User: The target is a Rieske domain-containing protein from Chlorella.

Target sequence: MIAASLRPSPVCAGSRPSRRTSLRVQAVWTGTGVKDFDLGSAGGKKVVEIGGQRILLATANGEVKAVSNKCPHLGLPLVGKTALLQGEVANGCVTCPAHGSKFDLSTGEPVGEWIPKMPSLPFVGKIGDTPKPLPTFEARVGASGEIEVNV

Starting minibinder: QARMRFRRAAKRAVRLLREHGMNKEADFTQAMADEVLEQYPELTPSDRETYRNVTLILRQIIAYLEANQ

Structure prediction before any mutation:
Amino acid sequence: MIAASLRPSPVCAGSRPSRRTSLRVQAVWTGTGVKDFDLGSAGGKKVVEIGGQRILLATANGEVKAVSNKCPHLGLPLVGKTALLQGEVANGCVTCPAHGSKFDLSTGEPVGEWIPKMPSLPFVGKIGDTPKPLPTFEARVGASGEIEVNV
Amino acid sequence: QARMRFRRAAKRAVRLLREHGMNKEADFTQAMADEVLEQYPELTPSDRETYRNVTLILRQIIAYLEANQ
């Protein structure tokens, strides 16, 4: 009887995940305040904030795409507020303005040379030289023409 | 803390770039630093990692420029 009260219970540690599953925040469709028509012509792009995440909305191949605005290389923004920080959206891809990594907007996969503008450092080479995918999100155009993102 | 180290490194890097006549690079560095400071208030471990990574790049630039004064 006494020994049982002193024994750590592995069930306590293991039991918490099932409650955690029921308490998990579900991904939800969220309106962006941006209309599909207003996102614009070729090269159209806009950054919105949803749930603390900055999401890049871009038109690619006639469709709206949603990706993280945080480059997976070192976390620098793909699109910023000034002309100097405008990552190019072209040919279904976005190009990071800092080091030149390019990502497919549909899949998030890096395309072409990884970080081609990153200087090579003596003895260590390029920092972050392992290609990483850009997170993508589902996007749709709601009945009102508003772009919605599932985050 | 990481955010403040980044801010200081960016300020130094911009100054050194301008002293070397690299004004386009300084303008880009200043704009990117301002954007990073606005977007990442250092509320998460991911924010701290971002600040550490970008500070490493800035400090390598600083070291290169100081060695070539």
């Amino acid at each position: 009887m006494i020994a049982a009260s002193l024994r750590p219970s592995p069930v306590c540690a293991g039991s918490r995940p099932s409650r955690r599953t029921s308490l998990r925040v579900q991904a939800v469709w969220t309106g962006t305040g941006v209309k599909d028509f207003d996102l614009g012509s070729a090269g159209g792009k806009k950054v919105v904030e949803i749930g603390g995440q900055r999401i890049l909305l871009a038109t690619a191949n006639g469709e709206v795409k949603a990706v993280s605005n945080k480059c997976p290389h070192l976390g620098l923004p793909l699109v910023g507020k000034t002309a100097l920080l405008q990552g190019e959206v072209a040919n279904g891809c976005v190009t990071c303005p800092a080091h030149g990594s390019k990502f497919d907007l549909s899949t998030g996969e890096p395309v072409g040379e990884w970080i081609p503008k990153m200087p090579s450092l003596p003895f260590v080479g390029k920092i972050g030289d392992t290609p990483k995918p850009l997170p993508t999100f589902e996007a749709r155009v709601g009945a009102s023409g508003e772009i919605e993102v599932n985050v | 803390q990481a955010r403040m180290r980044f801010r200081r490194a960016a300020k130094r890097a911009v100054r050194l770039l301008r002293e070397h006549g690299m004004n386009k690079e300084a303008d880009f560095t200043q704009a990117m630093a301002d954007e990073v400071l606005e977007q990442y208030p250092e509320l998460t471990p991911s924010d701290r990692e971002t600040y550490r990574n970008v500070t490493l790049i800035l400090r390598q630039i600083i070291a290169y420029l100081e060695a070539n004064q």

Reply: The structures and the effect of each mutation are inferred from computer predictions, not measured.

User: What does Glu35Arg, in the binder's second helix, do?

Reply: The modelled interaction gets far weaker. Glu35 lies against target Pro77, Gly80 and Leu85 and hydrogen-bonds to the backbone of target Lys81. Arginine may bring unwelcome positive charge near that lysine, but the variant cannot be placed reliably.

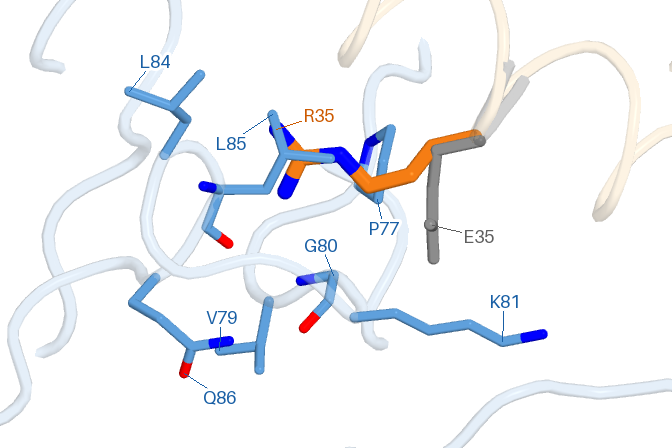
Glu35Arg laid onto the parent's pose, with the old side chain gray, the new one orange and target residues, including Pro77, Lys81 and Leu85, blue. These views use one predicted model apiece and draw its polar contacts as dashes; the text counts only contacts that most of the models share.

User: And Glu35Trp?

Reply: It scores below the parent, again without a dependable pose. Neither tryptophan nor arginine can accept a hydrogen bond as glutamate does, which may explain both losses.

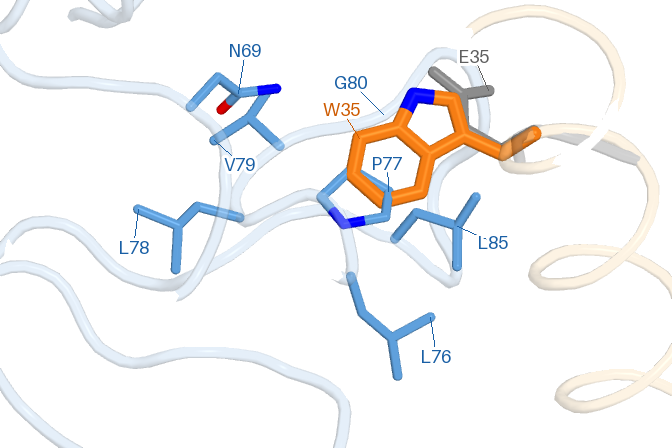
Glu35Trp laid onto the parent's pose, near target Pro77, Gly80 and Leu85.

User: What about Ala31Ile, a turn earlier?

Reply: It is predicted to bind worse. Ala31 rests against target Leu85, where a branched side chain may not fit, though isoleucine's placement is uncertain.

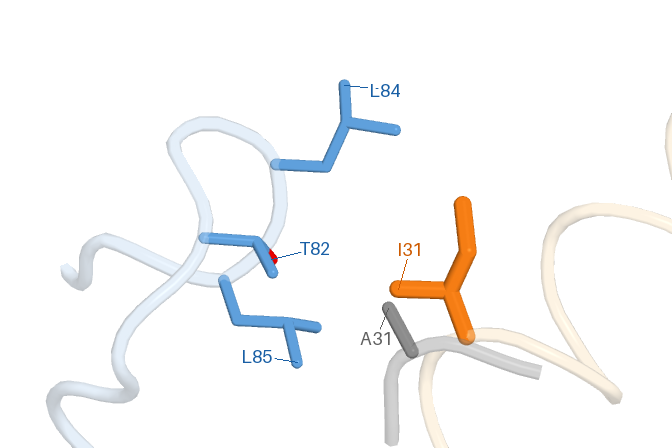
Ala31Ile with target Thr82, Leu84 and Leu85.

User: How does Ala31Met + Glu35Ala fare?

Reply: The pair underperforms in silico and yields no trustworthy pose. It adds bulk beside target Leu85 and removes the group that bonds to target Lys81; either could be responsible.

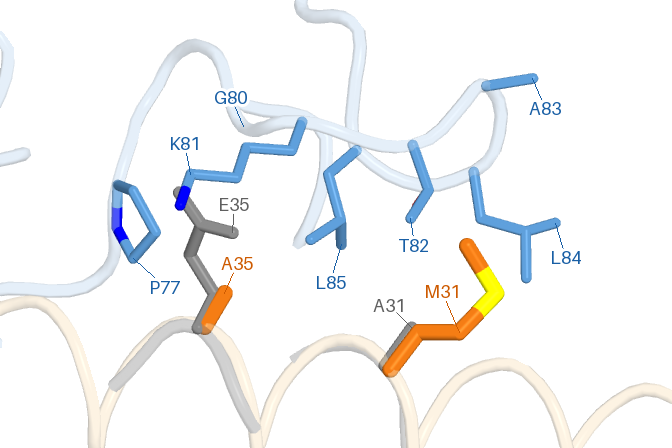
Ala31Met + Glu35Ala laid onto the parent's pose, near target Lys81, Leu84 and Leu85.

User: What happens with Ile57Glu, in the third helix?

Reply: The modelled interaction gets far stronger, and this becomes the parent. Isoleucine touches target Leu74, Met118 and Ile127. Glutamate keeps the methionine contact and lies against target His99, hydrogen-bonding to it. This greasy-looking patch apparently rewards a polar partner for its histidine.

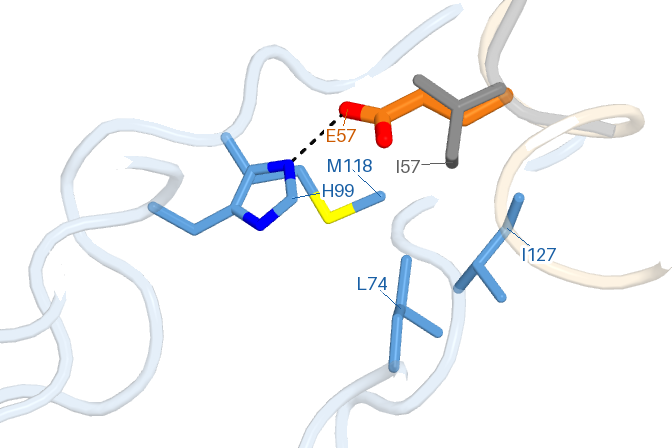
Ile57Glu among target Leu74, His99, Met118 and Ile127.

User: And Asn53Asp, on the same helix?

Reply: It scores above the parent and is carried forward. Both side chains contact target Leu74, but elsewhere binder Asp47 gains a salt bridge to target Lys70, binder Thr50 a hydrogen bond to the target's Leu74 backbone, and binder Tyr40 a contact with target Gly75. The benefit may come from how the whole stretch settles.

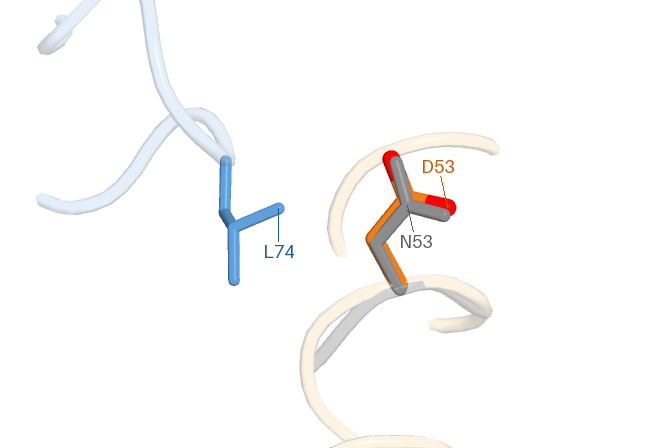
Asn53Asp beside target Leu74.

User: What does Asp53Asn + Gln60His do in that helix?

Reply: Predicted binding is worse. Asn53 touches target Leu74 and now Ile127. Position 60 keeps target Leu121 and trades Val124 for Pro122, hydrogen-bonding to its backbone. Undoing the previous round could explain the loss, so histidine's own effect is unclear.

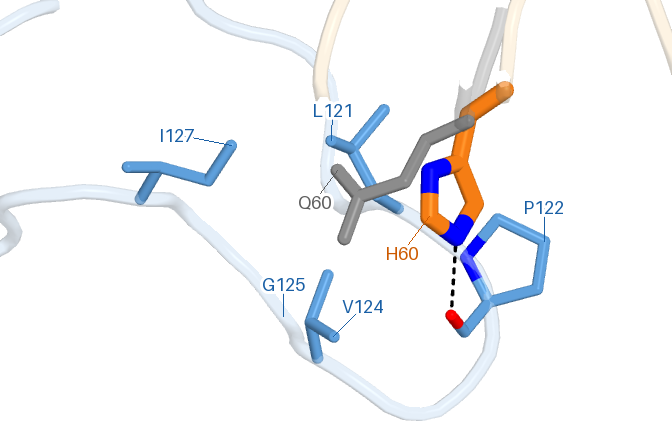
Gln60His with target Leu121, Pro122 and Val124.

User: How about Gln30Glu, in the second helix?

Reply: It scores level with the parent and is not kept. Neither residue has a lasting contact with the target, though binder Tyr40 slips off target Gly75.

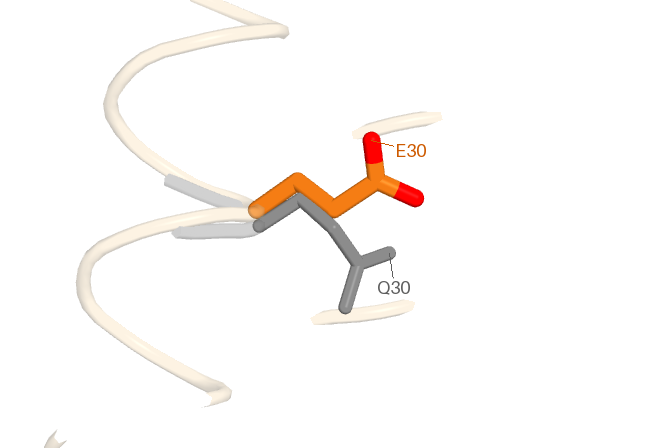
Gln30Glu, with no target residue near enough to draw.

User: And Thr50Leu, in the third helix?

Reply: This underperforms in silico. Leucine still meets target Gly75 but has no hydroxyl to bond with the target's Leu74 backbone. The salt bridge from binder Asp47 to target Lys70 also goes, among other shifts. A small polar side chain seems better suited to this exposed backbone.

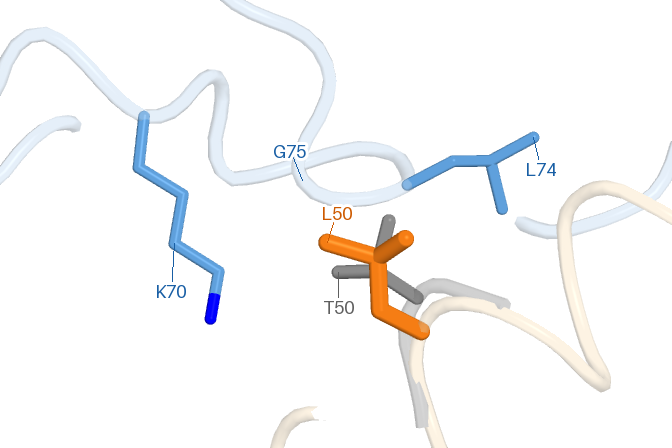
Thr50Leu with target Lys70, Leu74 and Gly75.

User: What comes of Phe28Trp + Glu38Gln, both in the second helix?

Reply: The pair scores far below the parent. Phe28 nestles among target Leu84, Leu85, Pro97 and Ala98, of which tryptophan retains only Leu85 and Ala98. Gln38 gives up the salt bridge to target Lys81, and binder Met32 loses target Pro77 and Leu85. This round alone cannot apportion the blame.

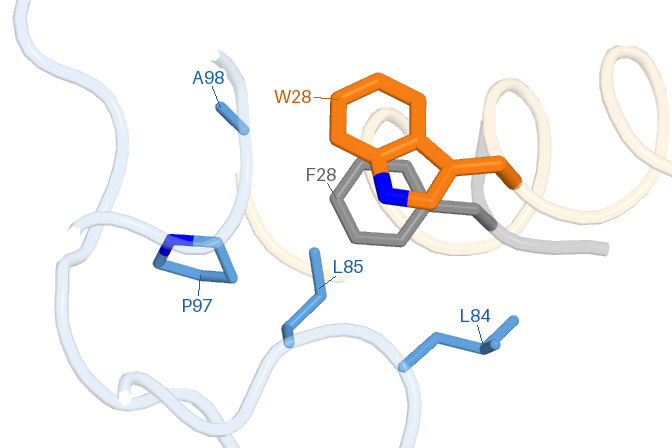
Phe28Trp with target Leu84, Leu85, Pro97 and Ala98.

User: And Glu57Tyr + Ala67Lys, in the third helix?

Reply: That variant is predicted to bind far worse. Tyrosine touches target Leu74, Met118 and Ile127, as isoleucine does, and forfeits the bond to target His99. Position 67 has no steady contact either way, so position 57 is the likelier cause, although it is not isolated.

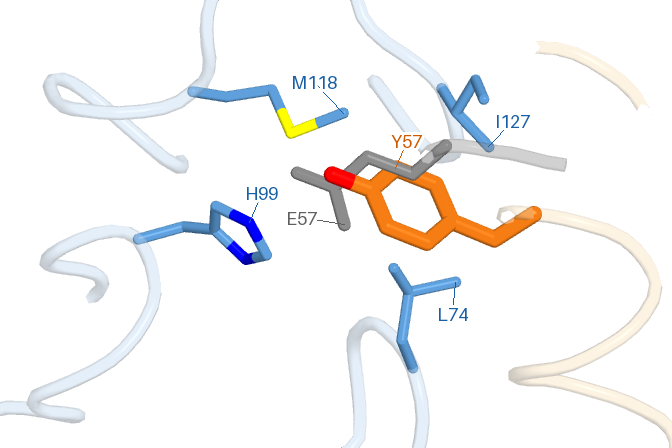
Glu57Tyr among target Leu74, His99, Met118 and Ile127.

User: What about Arg59Glu, nearby?

Reply: The prediction is essentially unchanged, and the parent stays. Neither side chain engages the target steadily, which probably explains why reversing the charge is tolerated.

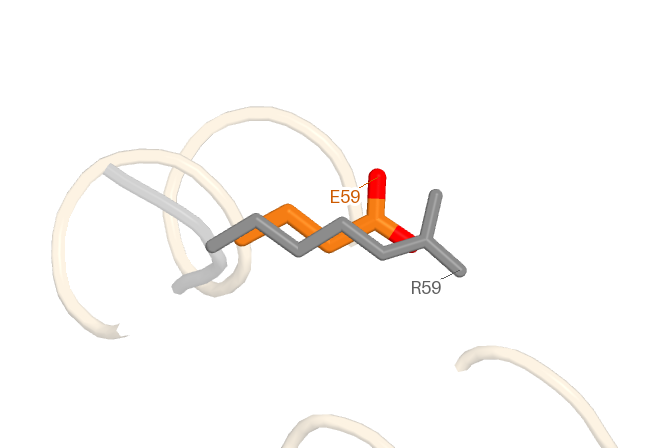
Arg59Glu, with no target residue within drawing range.

User: What does Gln39Val + Pro41Asp do, where the second helix runs into a loop?

Reply: It outperforms the parent in silico and replaces it. Valine stays against target Arg54, without the hydrogen bond that Gln39's backbone makes. Position 41 holds no steady contact before or after. Meanwhile, binder Asp47 gains a salt bridge to target Arg54, binder Tyr40 reaches target Pro77, and the backbone of binder Ser46 bonds to target Lys70. The loop may sit more favorably, but neither mutation can take sole credit.

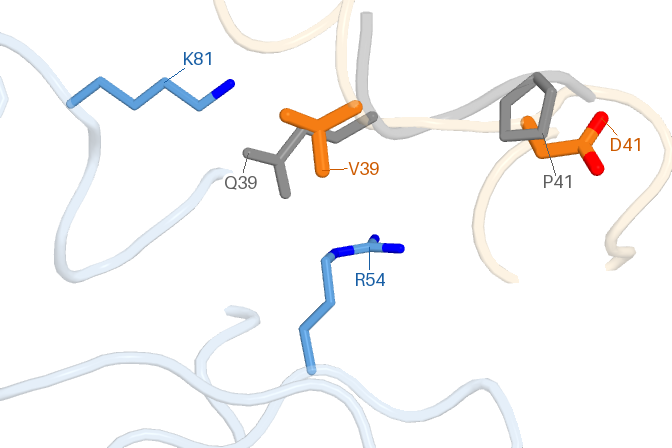
Gln39Val + Pro41Asp with target Arg54 and Lys81.

User: And Glu38Gln by itself?

Reply: It scores about the same and is not adopted. Glutamine only grazes target Lys81, so the salt bridge appears dispensable. That points to Phe28Trp as the trouble in the earlier pair, though the parent differs.

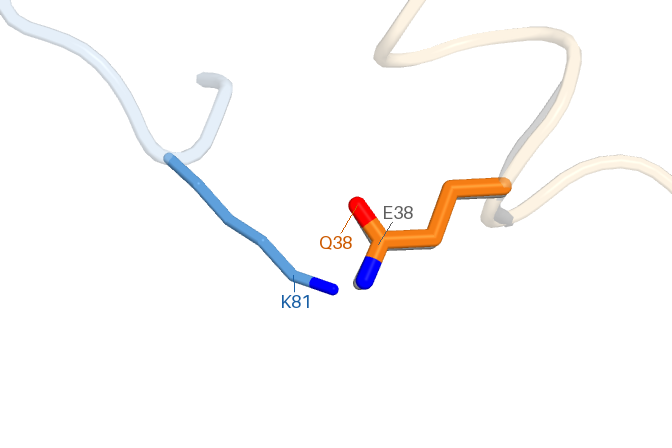
Glu38Gln beside target Lys81.

User: How does Ile61Tyr, in the third helix, fare?

Reply: The modelled interaction gets much weaker. Isoleucine just brushes target Leu121, and tyrosine brushes that residue and target Pro119. Some contacts appear elsewhere, but binder Tyr40 loses its packing against target Arg54, Gly75 and Pro77. Perhaps the larger ring shifts the whole binder.

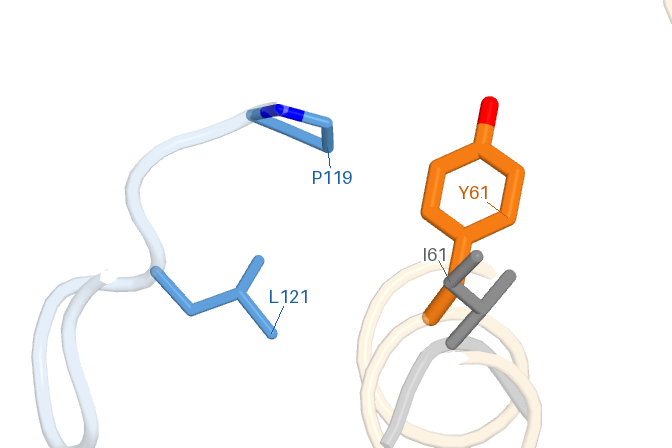
Ile61Tyr with target Pro119 and Leu121.

User: What about Glu57Gln?

Reply: It scores far below the parent, with no reliable pose. Glutamine resembles glutamate in size and can hydrogen-bond, but is neutral. Together with isoleucine and tyrosine, it suggests that the charged carboxylate is what matters beside target His99.

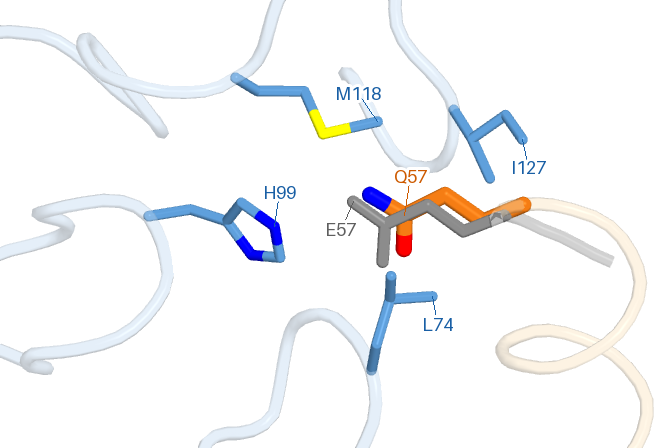
Glu57Gln among target Leu74, His99, Met118 and Ile127.

User: And Asp27Leu, in the second helix?

Reply: Predicted binding holds steady, so the parent stays. Both residues only skim target Leu84, and the greasier one finds no additional packing.

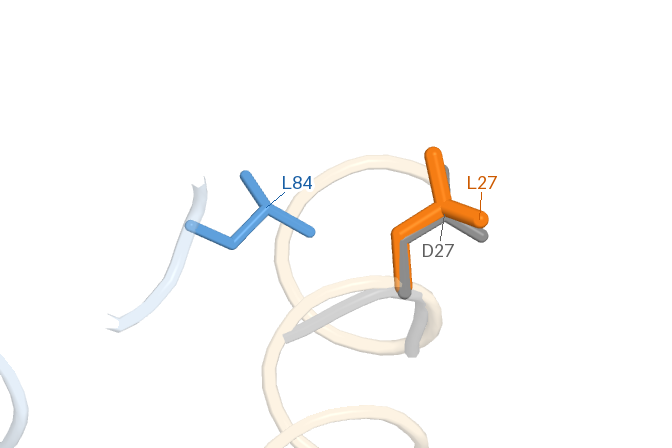
Asp27Leu beside target Leu84.

User: What does Asp47Tyr do, early in the third helix?

Reply: It roughly ties with the parent and is not kept. Salt bridges to target Arg54 and Lys70 give way to packing against that lysine. Binder Val36 gains target Pro77, while binder Tyr40 loses target Arg54 and Pro77. The new packing may offset the losses.

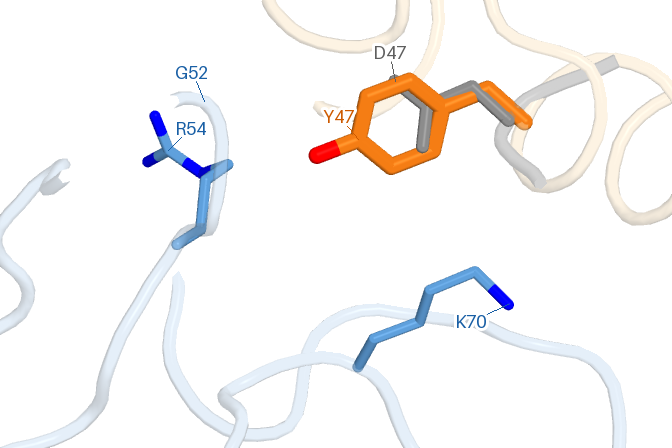
Asp47Tyr with target Gly52, Arg54 and Lys70.

User: Which design comes out best, and what does this target want?

Reply: The best carries Gln39Val + Pro41Asp + Asn53Asp + Ile57Glu and is predicted to bind far better than the start, with a confidently modelled interface.

Final sequence: QARMRFRRAAKRAVRLLREHGMNKEADFTQAMADEVLEVYDELTPSDRETYRDVTLELRQIIAYLEANQ

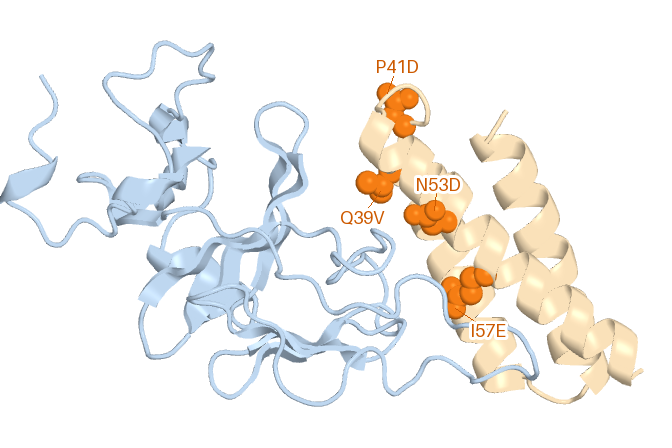
The final complex, with the target pale blue, the binder pale orange and side chains that differ from the start as orange spheres.

Above all, the predictions favor glutamate at binder position 57, facing target His99. Along the same helix, they favor aspartate at 53 and a small hydrogen-bonding threonine at 50, beside target Leu74 and Gly75.

On the binder's second helix, Phe28, a small Ala31 and Met32 cover the hydrophobic patch around target Leu85, while Glu35 bonds to the target's Lys81 backbone. Val39 and Asp41 are favored as a pair, flanking binder Tyr40, which lies across target Arg54, Lys70, Gly75 and Pro77.

Binder positions 27, 30, 38, 47 and 59 tolerate the substitutions tried, even where a salt bridge is lost. The predictions argue against replacing Glu57 or Glu35, against leucine at 50, and against extra bulk at 31, at 61 and probably at 28.